# Reading a minibinder's interface with an SprT-like protein

The binder covers a patch of an SprT-like family protein built around the edge of a β-strand. An arginine-bearing loop flanks that strand, and a helix lies nearby. The binder, an 87-residue miniprotein, meets this surface with its N-terminal strand and several helices.

Target sequence: MAISVEELITEAERFLAEKYDMELGIPIKRNNRLRSTLGWFQHSDRDGALDIEISGKLIDYASKAEVIDVLHHELIHYALYSAGRSYKDGCVEFEAELKKHGVSSTGVPLLYGPIVRFNCEKCGKSAYTETMTVLKKHERCKTRCCKAKLVNVRKDVIYGDKREAAE

Starting binder: MGSIDVDGAREFVIFLVENAFDLIDENDENADKLFNVMKYYLTKKEYENAAKKFDEIDDYYFDGEYDEKEYNRGVKKFSDTVVKKLQ

The predicted pose of the binder on its target:
């Protein structure tokens, strides 16, 4: 089943204590609006470290291992930032810390979660969109390929747990 | 994935909303930055209202006549809702 935000907070506390001798001093939040961003560590000049946010779609539809990998990546940004060390993606020190802890440098942008599938009435090609309002409003829509009606409009769901389905 | 400096992102997204909204539509990363900035600087009620106005723009994608006029109207409503509050 999907990992909870509370489980993410517990894992964040464990990781920071074990790897960086550090307490978690910022909130961990799900963000349901993230389209392509898997997660981020946020900061400002005024307030310092602000929070870590993880994509709600990732939490709900990816494997627990994939979500935790993203969480660890953001925690390393937070730990290095807090220590005044080089913390940005791509810098030598940050990339070395990722490697040290077996954490991915980049996520794989896989499609996860609810989608609307349809076909072009004119050419028959299959397509899909993450824009769920199309499910209800498809009669007002046209396909990009032929500017034709959408047919066979239906809801579907994509899960990242094909490997994780061993529950 | 990465670190986000919300102060720098604020100036960037205000510029896009006022001058080049199509770059927000064309690039999910820009949309993610916009919503992040709004969440940081707006009250919860202001954010929810702005998000509603933004979501109302989505209907323009699918109707040629309505795409241009409705898109521009929706963008203006969204911009009027948020730009002063982000400044």
């Amino acid at each position: 089943m999907a990992i909870s935000v509370e489980e993410l907070i517990t894992e964040a506390e464990r990781f920071l204590a074990e790897k960086y001798d550090m307490e978690l001093g910022i909130p961990i939040k799900r963000n349901n609006r993230l389209r392509s961003t898997l997660g981020w560590f946020q900061h400002s000049d005024r307030d310092g470290a602000l929070d870590i946010e993880i994509s709600g779609k990732l939490i709900d539809y990816a494997s627990k291992a994939e979500v935790i990998d993203v969480l660890h990546h953001e925690l390393i940004h937070y730990a290095l930032y807090s220590a005044g060390r080089s913390y940005k993606d791509g810098c030598v020190e940050f990339e070395a810390e990722l490697k040290k802890h077996g954490v991915s440098s980049t996520g794989v942008p896989l499609l996860y979660g609810p989608i609307v599938r349809f076909n072009c009435e004119k050419c028959g090609k299959s397509a899909y969109t993450e824009t769920m309002t199309v499910l209800k409003k498809h009669e007002r829509c046209k396909t990009r390929c032929c500017k034709a009606k959408l047919v066979n409009v239906r809801k579907d769901v994509i899960y990242g747990d094909k490997r994780e389905a061993a529950e | 994935m990465g670190s986000i400096d919300v102060d720098g992102a604020r100036e960037f997204v205000i510029f896009l909303v006022e001058n080049a909204f199509d770059l927000i539509d064309e690039n999910d990363e820009n949309a993610d930055k916009l919503f992040n900035v709004m969440k940081y600087y707006l009250t919860k009620k202001e954010y929810e209202n702005a998000a509603k106005k933004f979501d109302e723009i989505d209907d323009y994608y699918f109707d040629g006549e309505y795409d241009e006029k409705e898109y521009n109207r929706g963008v203006k409503k969204f911009s009027d809702t948020v730009v002063k509050k982000l400044q």

All structures and binding changes here are computed predictions, and none has been checked by measurement.

At the start, binder G2, I4 and V6 form backbone hydrogen bonds with target F41 and H43, while the binder's third helix lies across target R33, R35 and W40. Each trial edits the incumbent, meaning the best design so far, and is compared with it.

## The N-terminal strand

In trial 1, the binder carrying G2R is predicted to underperform the incumbent. Binder G2 pairs with the backbone of target F41, whereas the arginine variant cannot be placed reliably on the target. A long side chain may be hard to accommodate where the two backbones meet. Glycine stays.

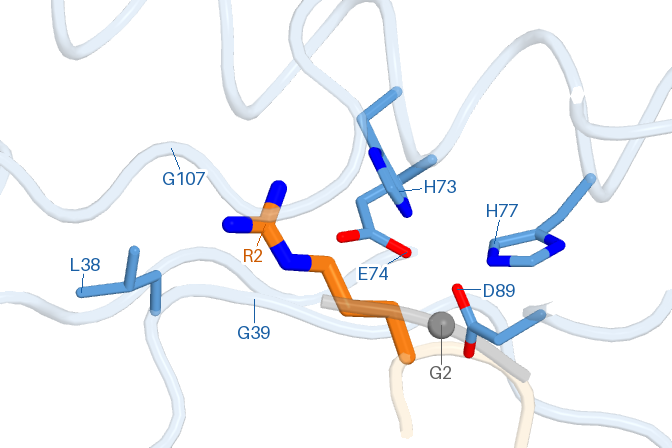
G2R, with the old residue in gray, the new in orange, and target L38, G39, H73, E74, H77, D89 and G107 in blue. In every panel, a dashed line is a polar contact in that particular model; the text counts only contacts that most of the models share.

The predicted affinity conferred by I4L in trial 2 far exceeds the incumbent's. Leucine keeps isoleucine's backbone bonds to target F41 and H43 and its contact with W40, and also reaches Q42. Elsewhere, binder D7 meets target S44, and binder N36 gains hydrogen bonds to target N31 and E53. Leucine branches one carbon farther from the backbone, which may let it settle better between W40 and Q42. I4L is carried forward.

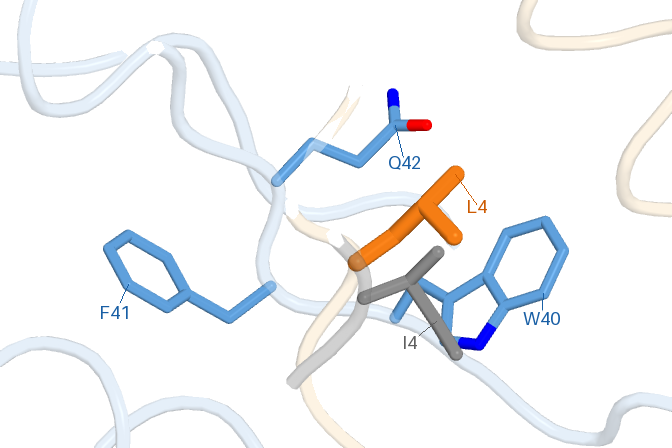
I4L beside target W40, F41 and Q42.

Trial 3 builds S3L from the new incumbent, giving a much weaker predicted binder. Binder S3 nestles against target H77 and Y87; with leucine, no dependable binding arrangement emerges. The space probably suits a small, polar residue, and serine is retained.

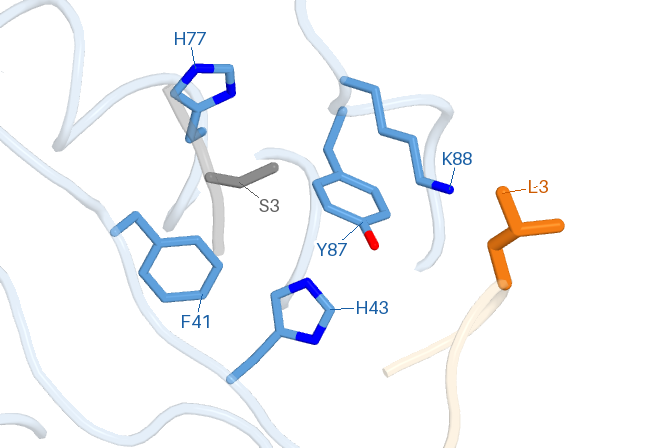
S3L laid onto the earlier design's pose, with target F41, H43, H77, Y87 and K88.

With D5V, the binder in trial 4 is expected to fall far short of the incumbent. Binder D5 rests against target H43, close to the negative charge of target D45. Valine would remove that repulsion, yet the variant's position on the target is uncertain, leaving no new contacts to explain the loss. Aspartate, which often stabilizes the start of a helix, may support the helix that follows. D5 remains.

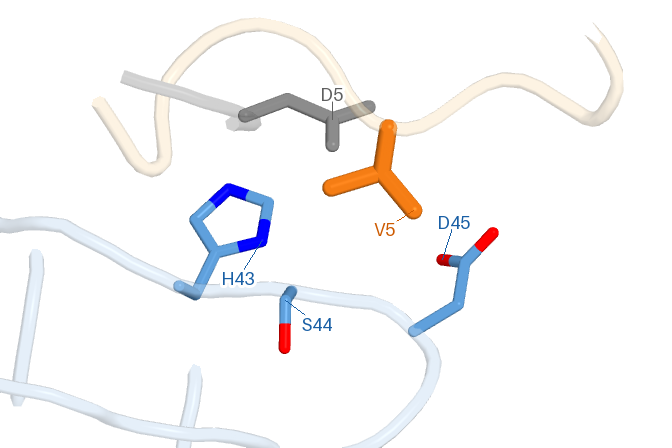
D5V laid onto the earlier design's pose, with target H43, S44 and D45.

## The helical face and its outskirts

In trial 5, the computed affinity with D28G roughly equals the incumbent's. Binder D28, in the third helix, lies against target R35 and forms a salt bridge with it. Glycine only grazes target S36, and binder E29 loses its backbone hydrogen bond to that serine. The salt bridge may be worth little because water competes for both charges. The edit is not kept.

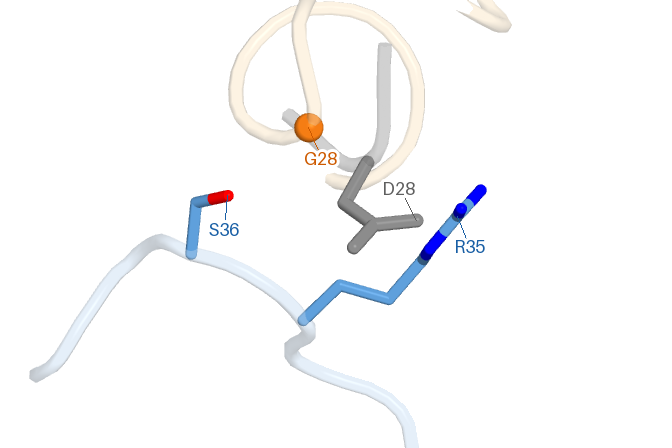
D28G beside target R35 and S36.

Trial 6 makes the D59G variant, modelled as neither stronger nor weaker. Position 59, in the binder's fourth helix, has no persistent contact with the target as either residue, which fits the tie. The incumbent stands.

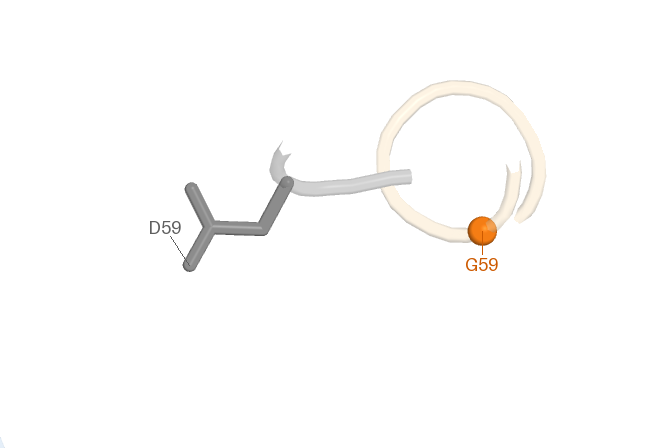
D59G, with the old binder laid onto the new pose and no target residue near enough to draw.

Carrying F35L, the binder in trial 7 about matches the incumbent in predicted binding. Binder F35, in the third helix, leans on target R33, which the smaller leucine scarcely reaches. Meanwhile binder F54 gains contact with target R35. Aromatic rings pair well with arginine, so one pairing may offset the other. F35 stays.

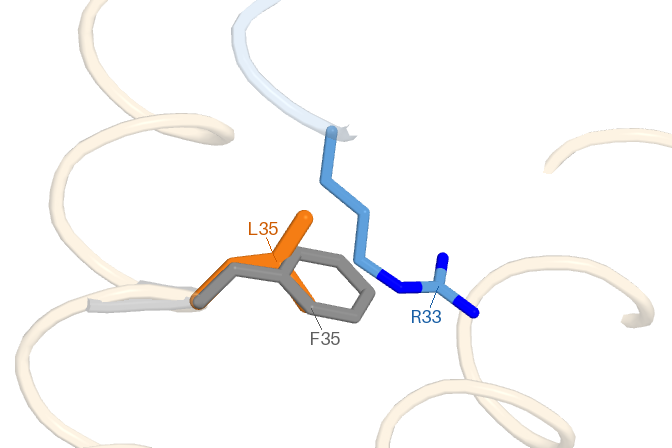
F35L beside target R33.

The affinity expected from E65D in trial 8 is level with the incumbent's. The edit shortens an acidic side chain in a binder loop while preserving its charge, and neither version engages the target consistently. It is set aside.

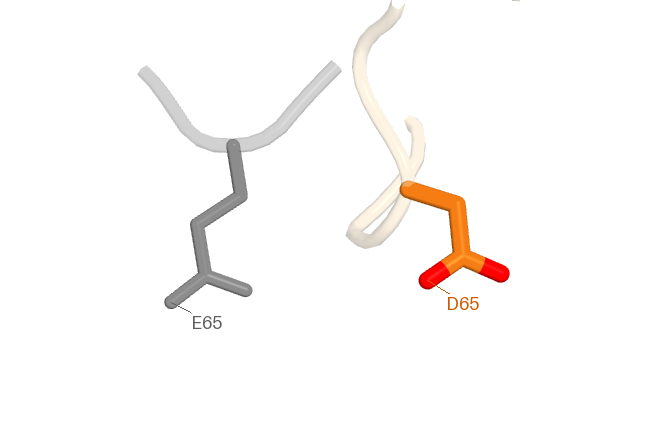
E65D, with the old binder laid onto the new pose and no target residue within drawing range.

## Along the target's edge strand

Trial 9 introduces L4Y, and the variant is predicted to bind far more weakly. Like leucine, tyrosine touches target W40 and Q42 and keeps the strand pairing. Binder S3 gains a backbone hydrogen bond to target H77, but binder E29 and N36 lose their bonds to target S36 and E53, respectively. The bulky ring may nudge the binder's third helix out of position. Leucine stays.

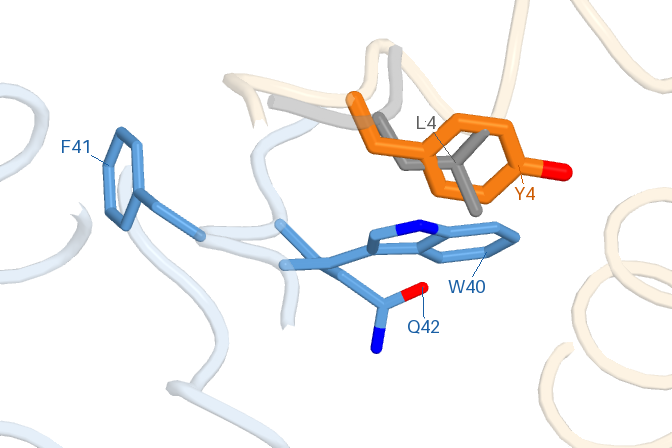
L4Y beside target W40, F41 and Q42.

In trial 10, the binder with K33N is computed to underperform the incumbent by a wide margin. Binder K33 extends from the third helix to lie against target W40, while asparagine makes only glancing contact. Lysine's long hydrocarbon stem and positive tip both suit an aromatic ring, and losing them plausibly explains the drop. K33 is retained.

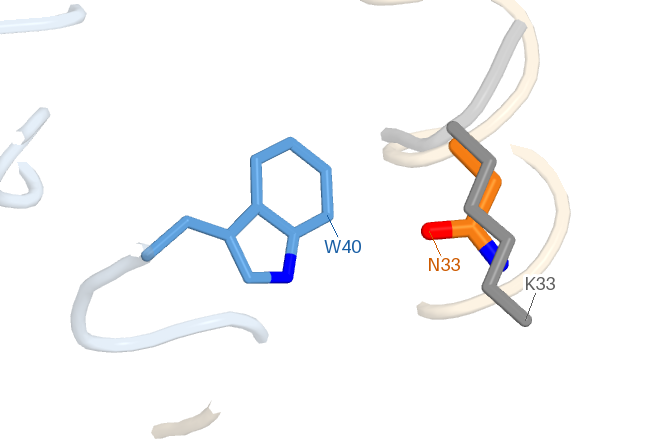
K33N beside target W40.

The modelled affinity conferred by V6L in trial 11 exceeds the incumbent's. At the start of the binder's first helix, both residues bond to the backbone of target H43, but leucine lacks valine's contacts with target S44 and L50. The contacts therefore do not explain the gain. V6L joins I4L in the incumbent.

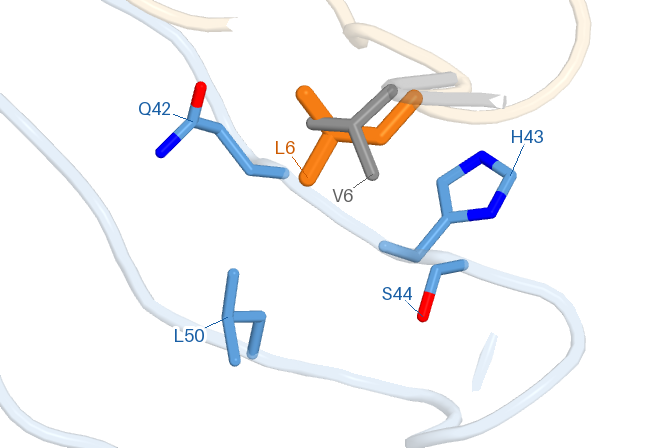
V6L among target Q42, H43, S44 and L50.

Built from that incumbent, the G2E variant of trial 12 is the weaker predicted binder. Binder G2 now makes backbone hydrogen bonds to target G39, F41 and E74. Glutamate keeps them and adds both packing and a hydrogen bond with target W40, but brings its charge near target D89. Repulsion may contribute, although positively charged arginine also fares worse here. A shared explanation is that the site favors glycine's small size or flexibility. G2 remains.

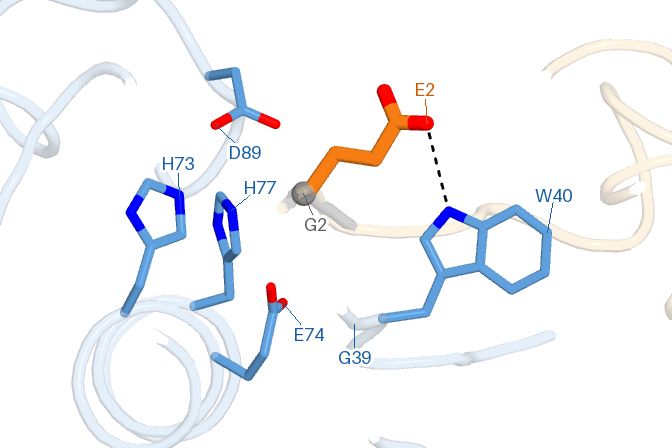
G2E among target G39, W40, H73, E74, H77 and D89.

## The arginine loop and the neighboring strands

With D25L, the binder in trial 13 is predicted to outperform the incumbent. Binder D25, in the second helix, has no lasting target contact, and leucine merely brushes target R35. It might shelter part of the arginine's hydrocarbon stem, but so faint a contact leaves the cause uncertain. D25L is carried forward.

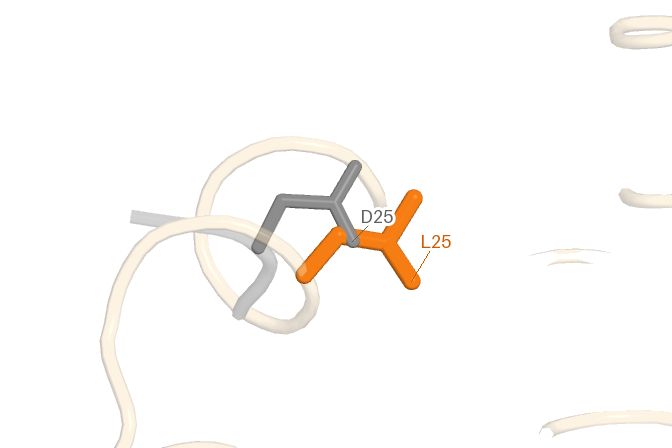
D25L, with no target residue close enough to draw.

In trial 14, the expected affinity with L4D trails far behind the incumbent's. Aspartate preserves the strand pairing and touches target W40 but loses Q42. Although binder S3 gains a backbone bond to target H77, binder K33 leaves W40, and binder N36 loses its bonds to target N31 and E53. A short, charged group probably fills this site poorly. Together with isoleucine and tyrosine, it suggests that both shape and hydrophobicity matter. L4 stays.

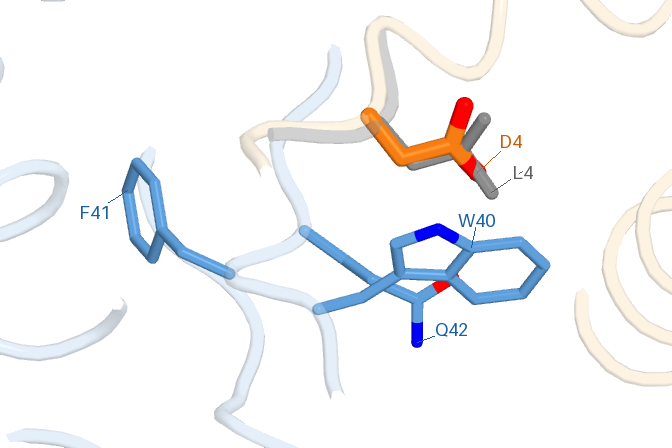
L4D beside target W40, F41 and Q42.

Trial 15 makes the N36A variant, computed to bind about as well as the incumbent. Binder N36, in the third helix, hydrogen-bonds to target N31, Q42 and E53 and touches W40. Alanine keeps only the W40 contact, and binder D7 and K33 lose contact with target S44 and W40, respectively. The hydrogen bonds may barely repay the cost of shedding water, though the contacts do not fully explain the tie. The edit is not kept.

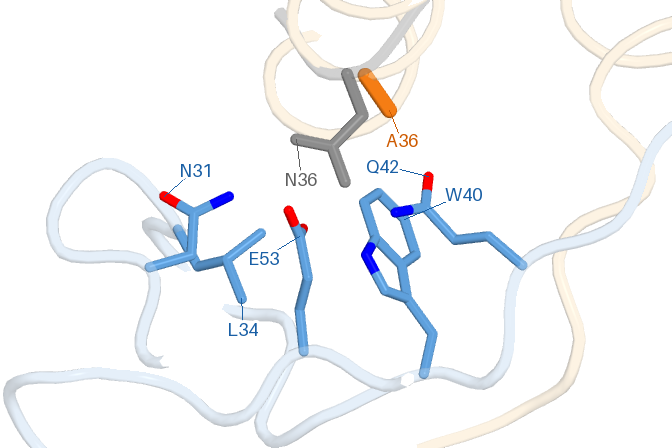
N36A among target N31, L34, W40, Q42 and E53.

## The whole interface

The best design in the series carries I4L/V6L/D25L. It is predicted to bind far better than the start, and its interface is modelled with confidence.

Final binder: MGSLDLDGAREFVIFLVENAFDLILENDENADKLFNVMKYYLTKKEYENAAKKFDEIDDYYFDGEYDEKEYNRGVKKFSDTVVKKLQ

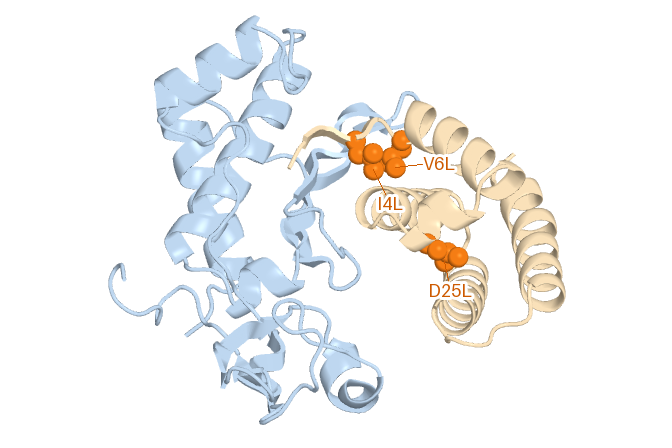
The final complex, with the target pale blue, the binder pale orange, and the I4L/V6L/D25L side chains as orange spheres.

The predictions favor a binder strand paired with target G39, F41 and H43, carrying glycine at position 2, a small serine at 3, leucine at 4 and aspartate at 5. Target W40 appears best served by binder L4 and the long side chain of K33. Leucine is also favored at binder positions 6 and 25, for less clear reasons. Binder D32 hydrogen-bonds along the target loop from R35 to T37, but no trial tests its importance.

Binder positions 28, 35, 36, 59 and 65 each tolerate the one replacement tried. The changes to avoid, on these predictions, are long charged residues at 2, hydrophobic replacements such as leucine at 3 or valine at 5, a β-branched, aromatic or acidic residue at 4, and a short polar one at 33.